Interviewer: The target is a eukaryotic glutaredoxin: MADEEALKAAYSAKVVVLYTSYVSNQLFEVAWRKLETTLDGRRVAFTKIDGAAPEHKALRTKLWEISGKRDYPQVFVDGAYQGGMDDIQELIESGQFNDIFGKYVEQ

The starting binder is a nanobody: QVQLQESGGGLVQPGGSLRLSCAASGSTFSTYAFGWYRQAPGKQRELVAAIFIKGTTHYADSVKGRFTISRDNAKNTVYLQMNSLKPEDTAVYYCTALDMDELEDYWGQGTQVTVSS

Predicted starting complex, target first:
Amino acid sequence: MADEEALKAAYSAKVVVLYTSYVSNQLFEVAWRKLETTLDGRRVAFTKIDGAAPEHKALRTKLWEISGKRDYPQVFVDGAYQGGMDDIQELIESGQFNDIFGKYVEQ
Amino acid sequence: QVQLQESGGGLVQPGGSLRLSCAASGSTFSTYAFGWYRQAPGKQRELVAAIFIKGTTHYADSVKGRFTISRDNAKNTVYLQMNSLKPEDTAVYYCTALDMDELEDYWGQGTQVTVSS
Repeated sequence: MADEEALKAAYSAKVVVLYTSYVSNQLFEVAWRKLETTLDGRRVAFTKIDGAAPEHKALRTKLWEISGKRDYPQVFVDGAYQGGMDDIQELIESGQFNDIFGKYVEQ
Repeated sequence: QVQLQESGGGLVQPGGSLRLSCAASGSTFSTYAFGWYRQAPGKQRELVAAIFIKGTTHYADSVKGRFTISRDNAKNTVYLQMNSLKPEDTAVYYCTALDMDELEDYWGQGTQVTVSS
């Protein structure tokens, strides 16, 4: 009960990016850095969560349950899964980025 | 769970072109991200190009505009088209695959590319 409310607060009313610092292959790093650069360049305020950090295990598990995926990186807006690096790029190219992220763009 | 086999390396003159292929055997090719690394003698292995599940690409600055990575999911093959080759592109080129779900990577045995006049 209390742990569930603390977990929910960690991804409610914000943009959360789940990434991993445990990289055995640079492709994880490339994907995360491209996503980070995109969000920073568009001035989106976001919280990044390292899924490899032991203190984030419960939150990572919850976010993976929400997305139905165990990959990285994963983007959540107000607790709703929006995709990984490729998916965010598709939102940009289709003109839907501001519909999803605009509330969190810093002016 | 995937095995990778590179081909297409060889000797080429400066300014020439080569196309490397990386054949993947095993399941779930379409759920892997792929990359090409290269390692020249006495140098650290470096990422040259990457292609992600939905086709987003990445290139090292040293090859941008000259190399093109692509994937053919129907043939379970990743390609590296290398144009305008320079002597400094001489290296062993390795294909890599990353299983994003299992956090596992796989590597080919490499193919030699030599650019020399």

Where do they meet?

Designer: The target offers a hydrophobic patch of Leu27, Phe28, Val30, Ala31 and Met85. Around it lie Asn25, Lys34, a loop from Lys69 to Tyr72, and a helix bearing acidic Asp86, Asp87 and Glu90. Every structure and binding verdict here comes from computation, not experiment. Numbering runs sequentially along each chain, without an antibody scheme.

Interviewer: What does the binder mutation T57W do?

Designer: Thr57, in CDR2, hydrogen-bonds through its backbone to target Lys34. Predicted affinity is essentially unchanged, so the starting design remains the incumbent, our best so far. Tryptophan keeps that bond, which probably depends little on the side chain.

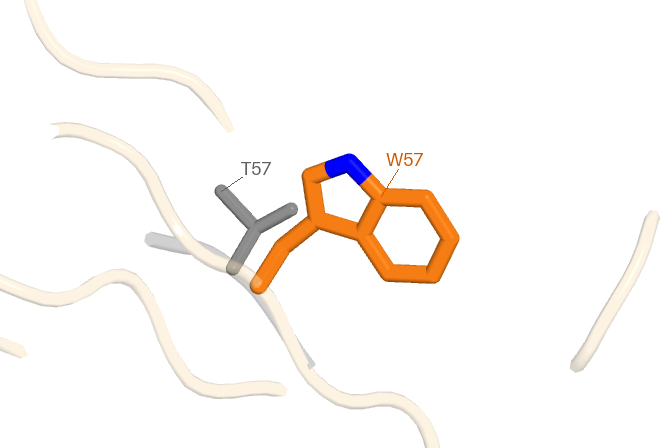
T57W, with the old side chain gray and the new one orange; target residues, blue elsewhere, are too distant to appear. In every panel, a dashed line is a polar contact in that particular model; the text counts only contacts that most of the models share.

Interviewer: What about K54R with L98R?

Designer: Lys54 in CDR2 contacts target Asp86 and forms salt bridges with Asp87 and Glu90. Leu98 in CDR3 rests against target Asn25, Leu27 and Phe28. This variant ranks far worse and has no reliable pose. Burying a charge at 98 may be responsible, but the pair doesn't separate the effects.

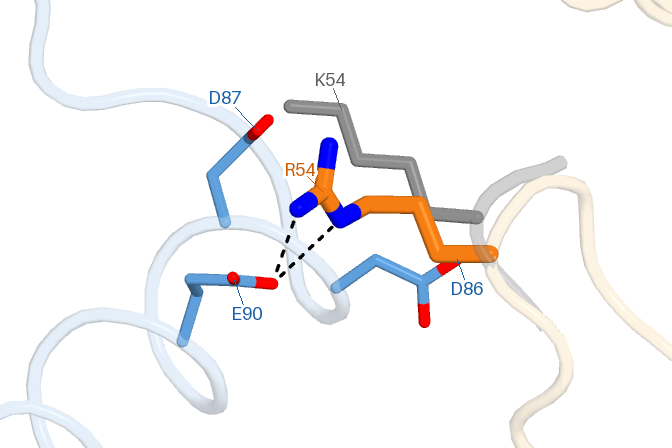
K54R beside target Asp86, Asp87 and Glu90.

Interviewer: And F52M with L98F?

Designer: Phe52 in CDR2 covers target Leu27, Val30, Ala31 and Met85, adjoining Leu98's patch. Predicted affinity decreases sharply, and the binder cannot be confidently placed. Both replacements are hydrophobic, so shape probably matters at one or both positions.

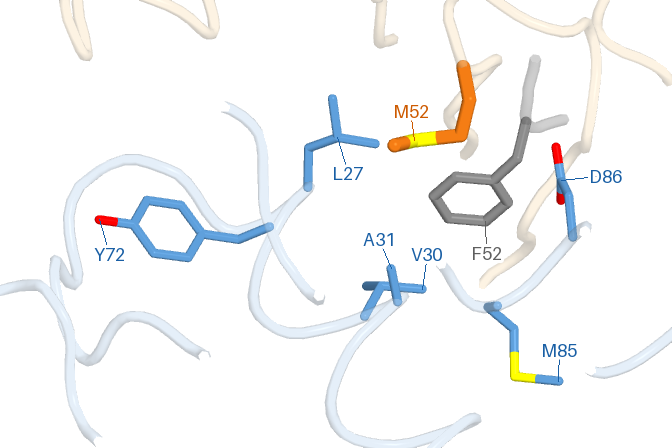
F52M among target Leu27, Val30, Ala31 and Met85.

Interviewer: How does K54N fare alone?

Designer: It replaces the lysine that pairs with target Asp87 and Glu90. Predicted affinity is far lower. No dependable complex emerges, plausibly because the shorter, neutral asparagine cannot supply those salt bridges.

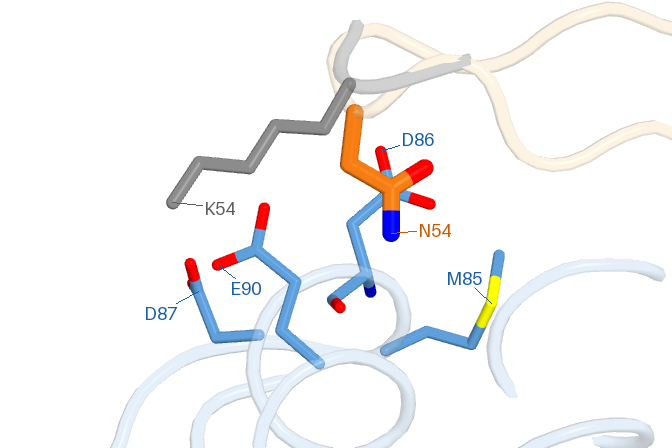
K54N overlaid on the earlier pose, near target Asp86, Asp87 and Glu90.

Interviewer: What happens with G35A and H58W?

Designer: Gly35 in CDR1 only grazes target Leu27, while His58 in CDR2 lies against target Val30 and Lys34. Predicted affinity increases greatly, making this the incumbent. Ala35 now presses against Leu27, and Trp58 keeps the histidine's partners. The added methyl and broader ring may fill space better, though neither can be credited alone. The gain comes despite binder Tyr37 losing its hydrogen bonds to target Asn25 and Gln26, and binder Thr96 losing its bond to Asn25.

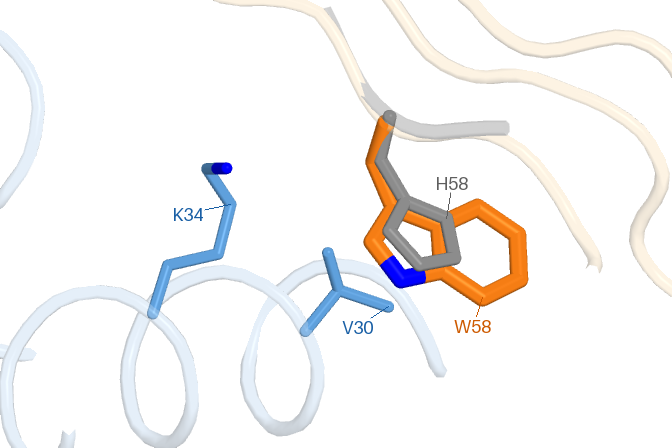
H58W against target Val30 and Lys34.

Interviewer: From there, what do T57S and L98I do?

Designer: Thr57 now just brushes target Lys34, and Leu98 still meets target Asn25, Leu27 and Phe28. The variant ranks worse. Both replacements keep those partners, but binder Ala35 and Leu47 lose target Leu27, and binder Phe52 loses target Val30, even as hydrogen bonds form elsewhere. Isoleucine's earlier branch point might unsettle the surrounding packing, although serine could contribute.

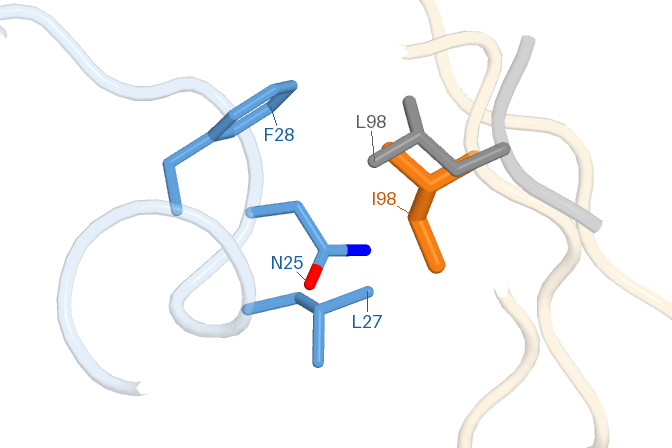
L98I beside target Asn25, Leu27 and Phe28.

Interviewer: What about A50M?

Designer: Ala50 in CDR2 has only marginal contact with target Leu27 in the incumbent. With methionine, predicted affinity is much lower and the pose is uncertain. Light contact need not mean spare room: a longer side chain may crowd the patch.

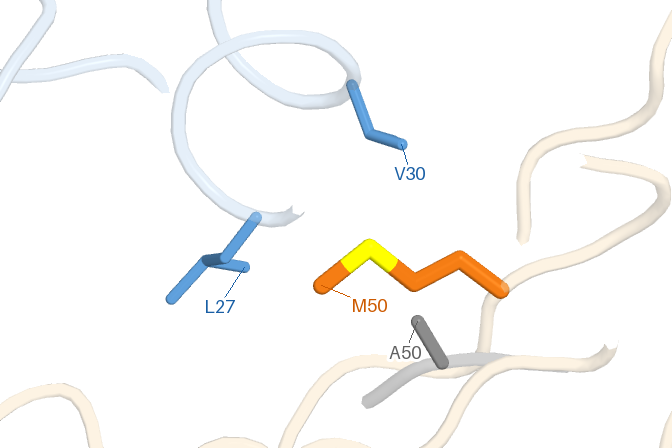
A50M near target Leu27 and Val30.

Interviewer: And F34Y with A35R?

Designer: Both are in CDR1, where Phe34 skims target Leu27 and Ala35 sits against it. The pair ranks far worse, with no trustworthy pose. I suspect the bulky, charged arginine fits poorly beside that leucine, but the tyrosine's effect is unresolved.

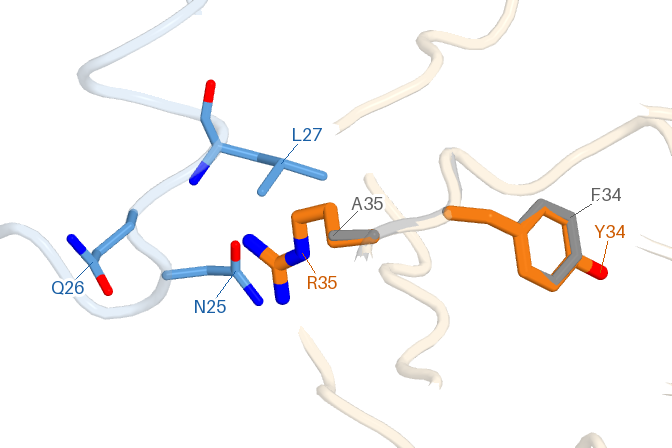
A35R and F34Y overlaid on the earlier pose, near target Asn25, Gln26 and Leu27.

Interviewer: How does A50E compare?

Designer: This again replaces the alanine at the edge of target Leu27. Predicted affinity decreases steeply, leaving no convincing complex. Since methionine and glutamate both fare badly, size is the likely shared problem, perhaps compounded here by buried charge.

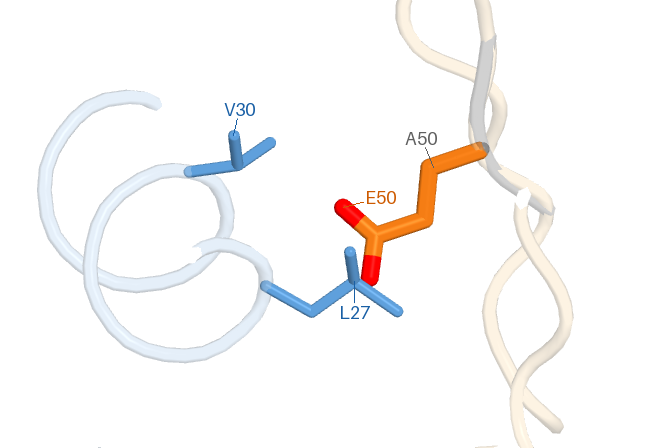
A50E overlaid on the earlier pose, near target Leu27 and Val30.

Interviewer: What if T57W comes with L98Q?

Designer: Thr57 scarcely reaches target Lys34, while Leu98 spans target Asn25, Leu27 and Phe28. Predicted affinity is lower. Trp57 makes a backbone hydrogen bond to Lys34, but Gln98 retains only Leu27, which binder Ala35 loses. Because T57W was neutral in the starting design, the polar glutamine is the likelier cause.

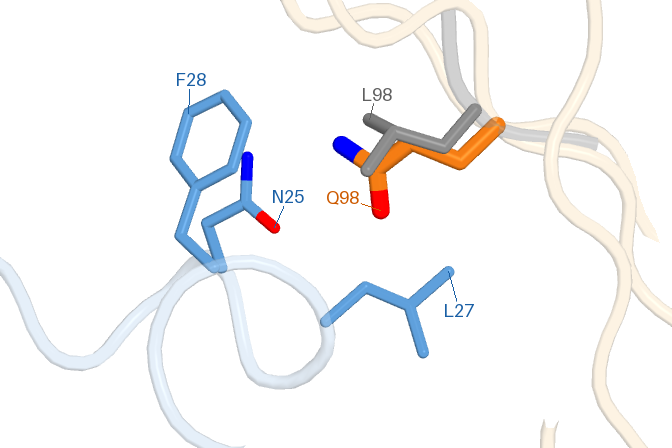
L98Q beside target Asn25, Leu27 and Phe28.

Interviewer: What does T56V do?

Designer: Thr56 in CDR2 touches target Lys34 and Met85 and hydrogen-bonds to Asp86. The variant ranks better and becomes the incumbent. Valine gives up that bond but nestles against target Lys34, Met85, Asp86 and Gln89, and binder Phe52 gains contact with Asp86. Swapping a hydroxyl for a methyl preserves the branched shape, so nonpolar packing seems more valuable here than the hydrogen bond.

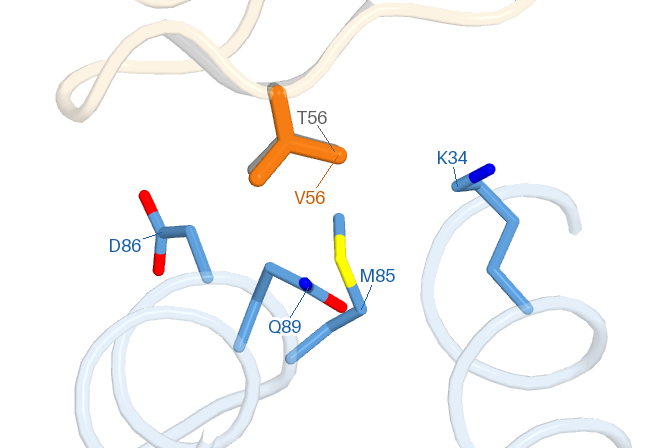
T56V among target Lys34, Met85, Asp86 and Gln89.

Interviewer: And L103H?

Designer: Leu103 in CDR3 currently contacts target Phe28, Arg70 and Asp71. Predicted affinity is higher, so this mutation is carried forward too. His103 lies against target Phe28 and Tyr72 and hydrogen-bonds to the Arg70 backbone. Binder Asp101 also gains a bond to that backbone, though it approaches the like-charged target Asp71. A polar ring probably suits this mixture of aromatic side chains and exposed backbone.

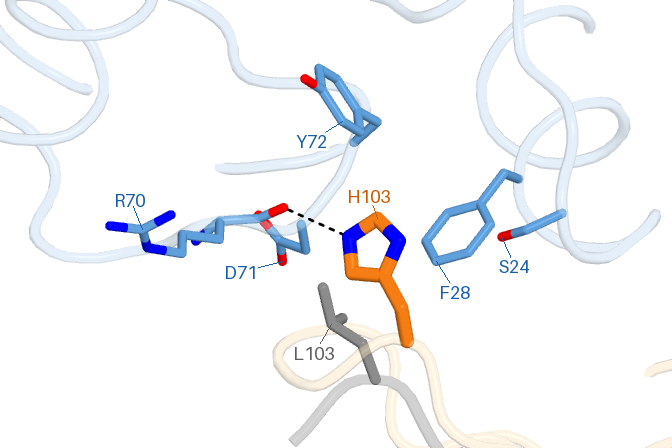
L103H among target Phe28, Arg70, Asp71 and Tyr72.

Interviewer: What about K54R by itself?

Designer: Lys54 still pairs with target Asp87 and Glu90, and its backbone bonds to Asp86. The variant ranks about level, so the incumbent keeps lysine. Arginine preserves those interactions, suggesting that either long, positive side chain serves. That also points toward L98R as the trouble in the earlier pair, although the background differs.

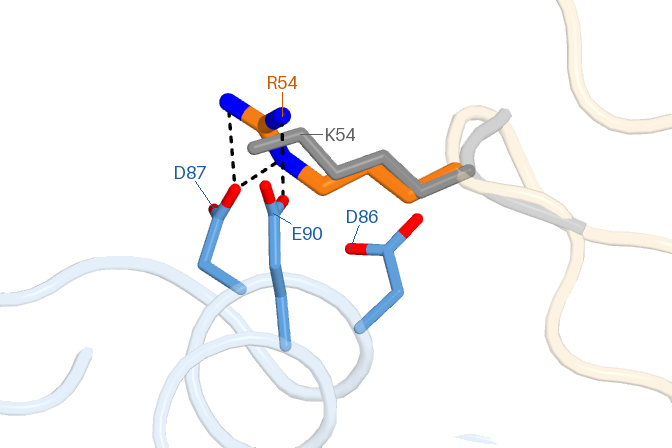
K54R facing target Asp86, Asp87 and Glu90.

Interviewer: And K54N on this incumbent?

Designer: It removes the same lysine from the target's acidic helix. Once more, predicted affinity is far lower and no reliable pose results. The gains elsewhere apparently cannot make up for losing the positive charge.

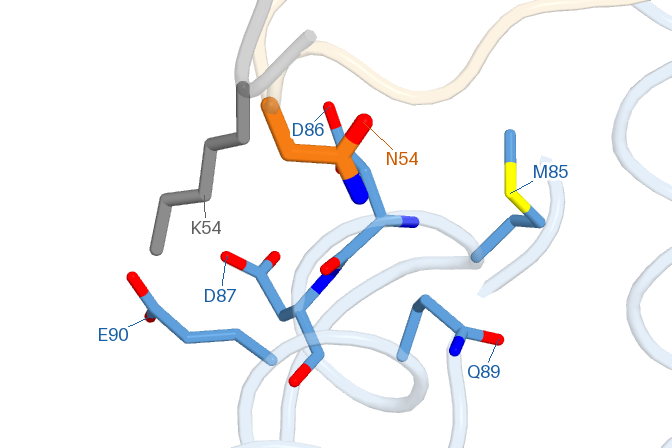
K54N overlaid on the earlier pose, beside target Asp86, Asp87 and Glu90.

Interviewer: How does W58Q fare?

Designer: Trp58 covers target Val30 and Lys34. Glutamine there ranks far worse, and the binder's placement becomes uncertain. A broad ring can shield both valine and the hydrocarbon stem of lysine, which a flexible amide probably does poorly. This supports a role for Trp58 without showing how much it added over histidine.

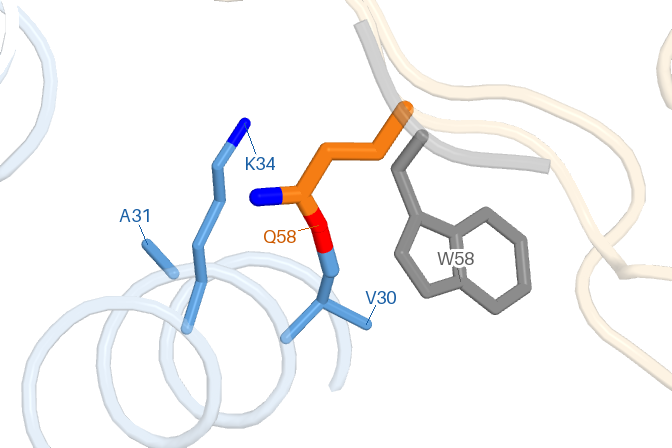
W58Q near target Val30, Ala31 and Lys34.

Interviewer: What happens with D101Y?

Designer: Asp101 in CDR3 bonds to the backbone of target Arg70 but sits near negatively charged Asp71. Predicted affinity decreases. Tyrosine leans on target Lys69 and loses the hydrogen bond, which may be worth more than relief from the repulsion.

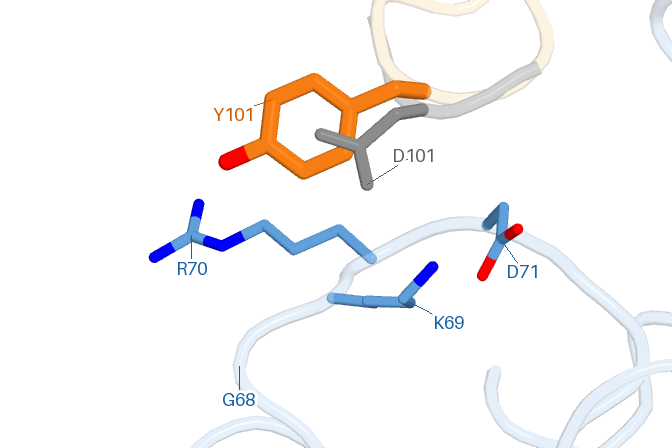
D101Y beside target Lys69, Arg70 and Asp71.

Interviewer: And V56A with D101T?

Designer: Val56 contacts target Lys34, Met85, Asp86 and Gln89, while Asp101 holds the target's Arg70 backbone. Together the mutations rank worse. Ala56 reaches only Met85, and Thr101 merely brushes target Asp71. Both give up interactions, so either could account for the decline.

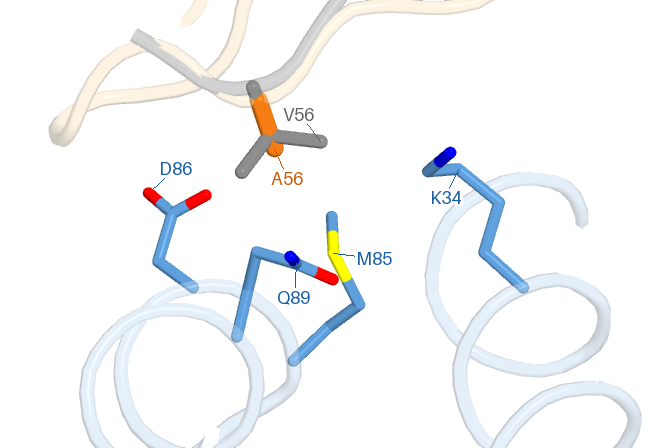
V56A among target Lys34, Met85, Asp86 and Gln89.

Interviewer: What about A35W with D101E?

Designer: Ala35 abuts target Leu27, and Asp101 has its bond to the target loop. Predicted affinity is much lower, with no dependable structure to inspect. Tryptophan may overfill a space suited to alanine, while glutamate's extra length could misplace its carboxylate.

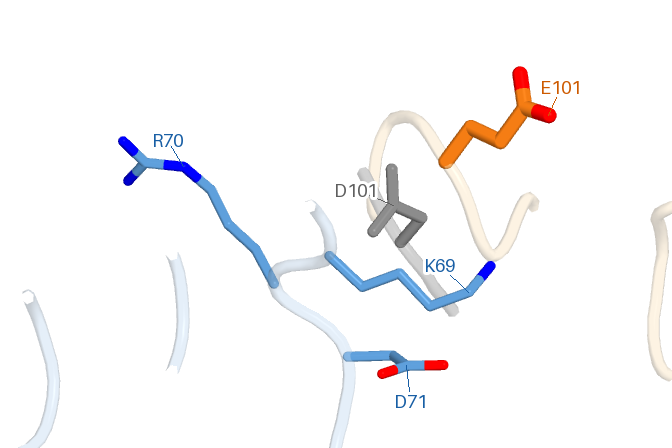
D101E overlaid on the earlier pose, near target Lys69, Arg70 and Asp71.

Interviewer: And V56K with H103L?

Designer: Val56 sits among target Lys34, Met85, Asp86 and Gln89, and His103 engages target Phe28, Tyr72 and the Arg70 backbone. The variant ranks far worse and lacks a credible pose. H103L undoes an earlier gain, but leucine there previously allowed a defined complex. Lys56 therefore probably adds harm, perhaps through crowding or repulsion from target Lys34.

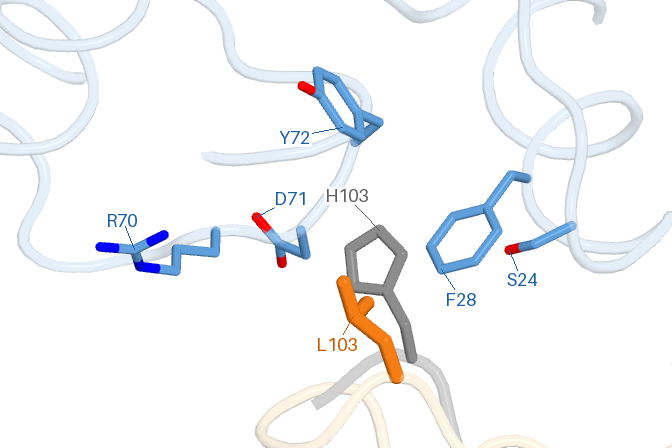
H103L overlaid on the earlier pose, near target Phe28, Arg70 and Tyr72.

Interviewer: Which design ranks best overall?

Designer: The one carrying G35A, T56V, H58W and L103H: QVQLQESGGGLVQPGGSLRLSCAASGSTFSTYAFAWYRQAPGKQRELVAAIFIKGVTWYADSVKGRFTISRDNAKNTVYLQMNSLKPEDTAVYYCTALDMDEHEDYWGQGTQVTVSS

Its predicted affinity is far higher than the starting design's, and its interface is modelled with confidence.

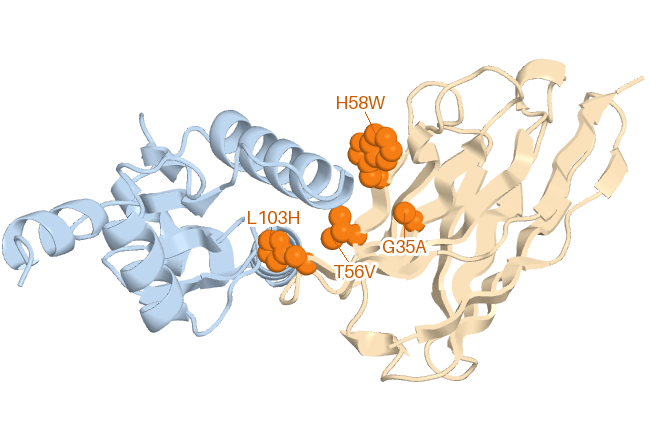
The final complex, with the target pale blue, the binder pale orange and the mutated side chains as orange spheres.

Interviewer: So what does this target want from a binder?

Designer: The predictions favor closely fitted nonpolar side chains over the target's hydrophobic patch: binder Phe52 and Leu98, though neither was varied alone, a broad aromatic ring at 58, and valine at 56. Binder positions 35 and 50, beside target Leu27, appear to need small residues such as alanine.

Around that core, they favor lysine or arginine at binder position 54, facing target Asp87 and Glu90. Binder Asp101 and His103 supply hydrogen bonds to the target's Arg70 backbone, with the histidine also meeting target Phe28 and Tyr72. Binder position 57 contributes through its backbone and looks more tolerant.

They argue against bulk or charge at 35 and 50, polar or reshaped side chains at 98, shrinking or charging 56, removing the ring at 58, and giving up either the hydrogen bond at 101 or the positive charge at 54.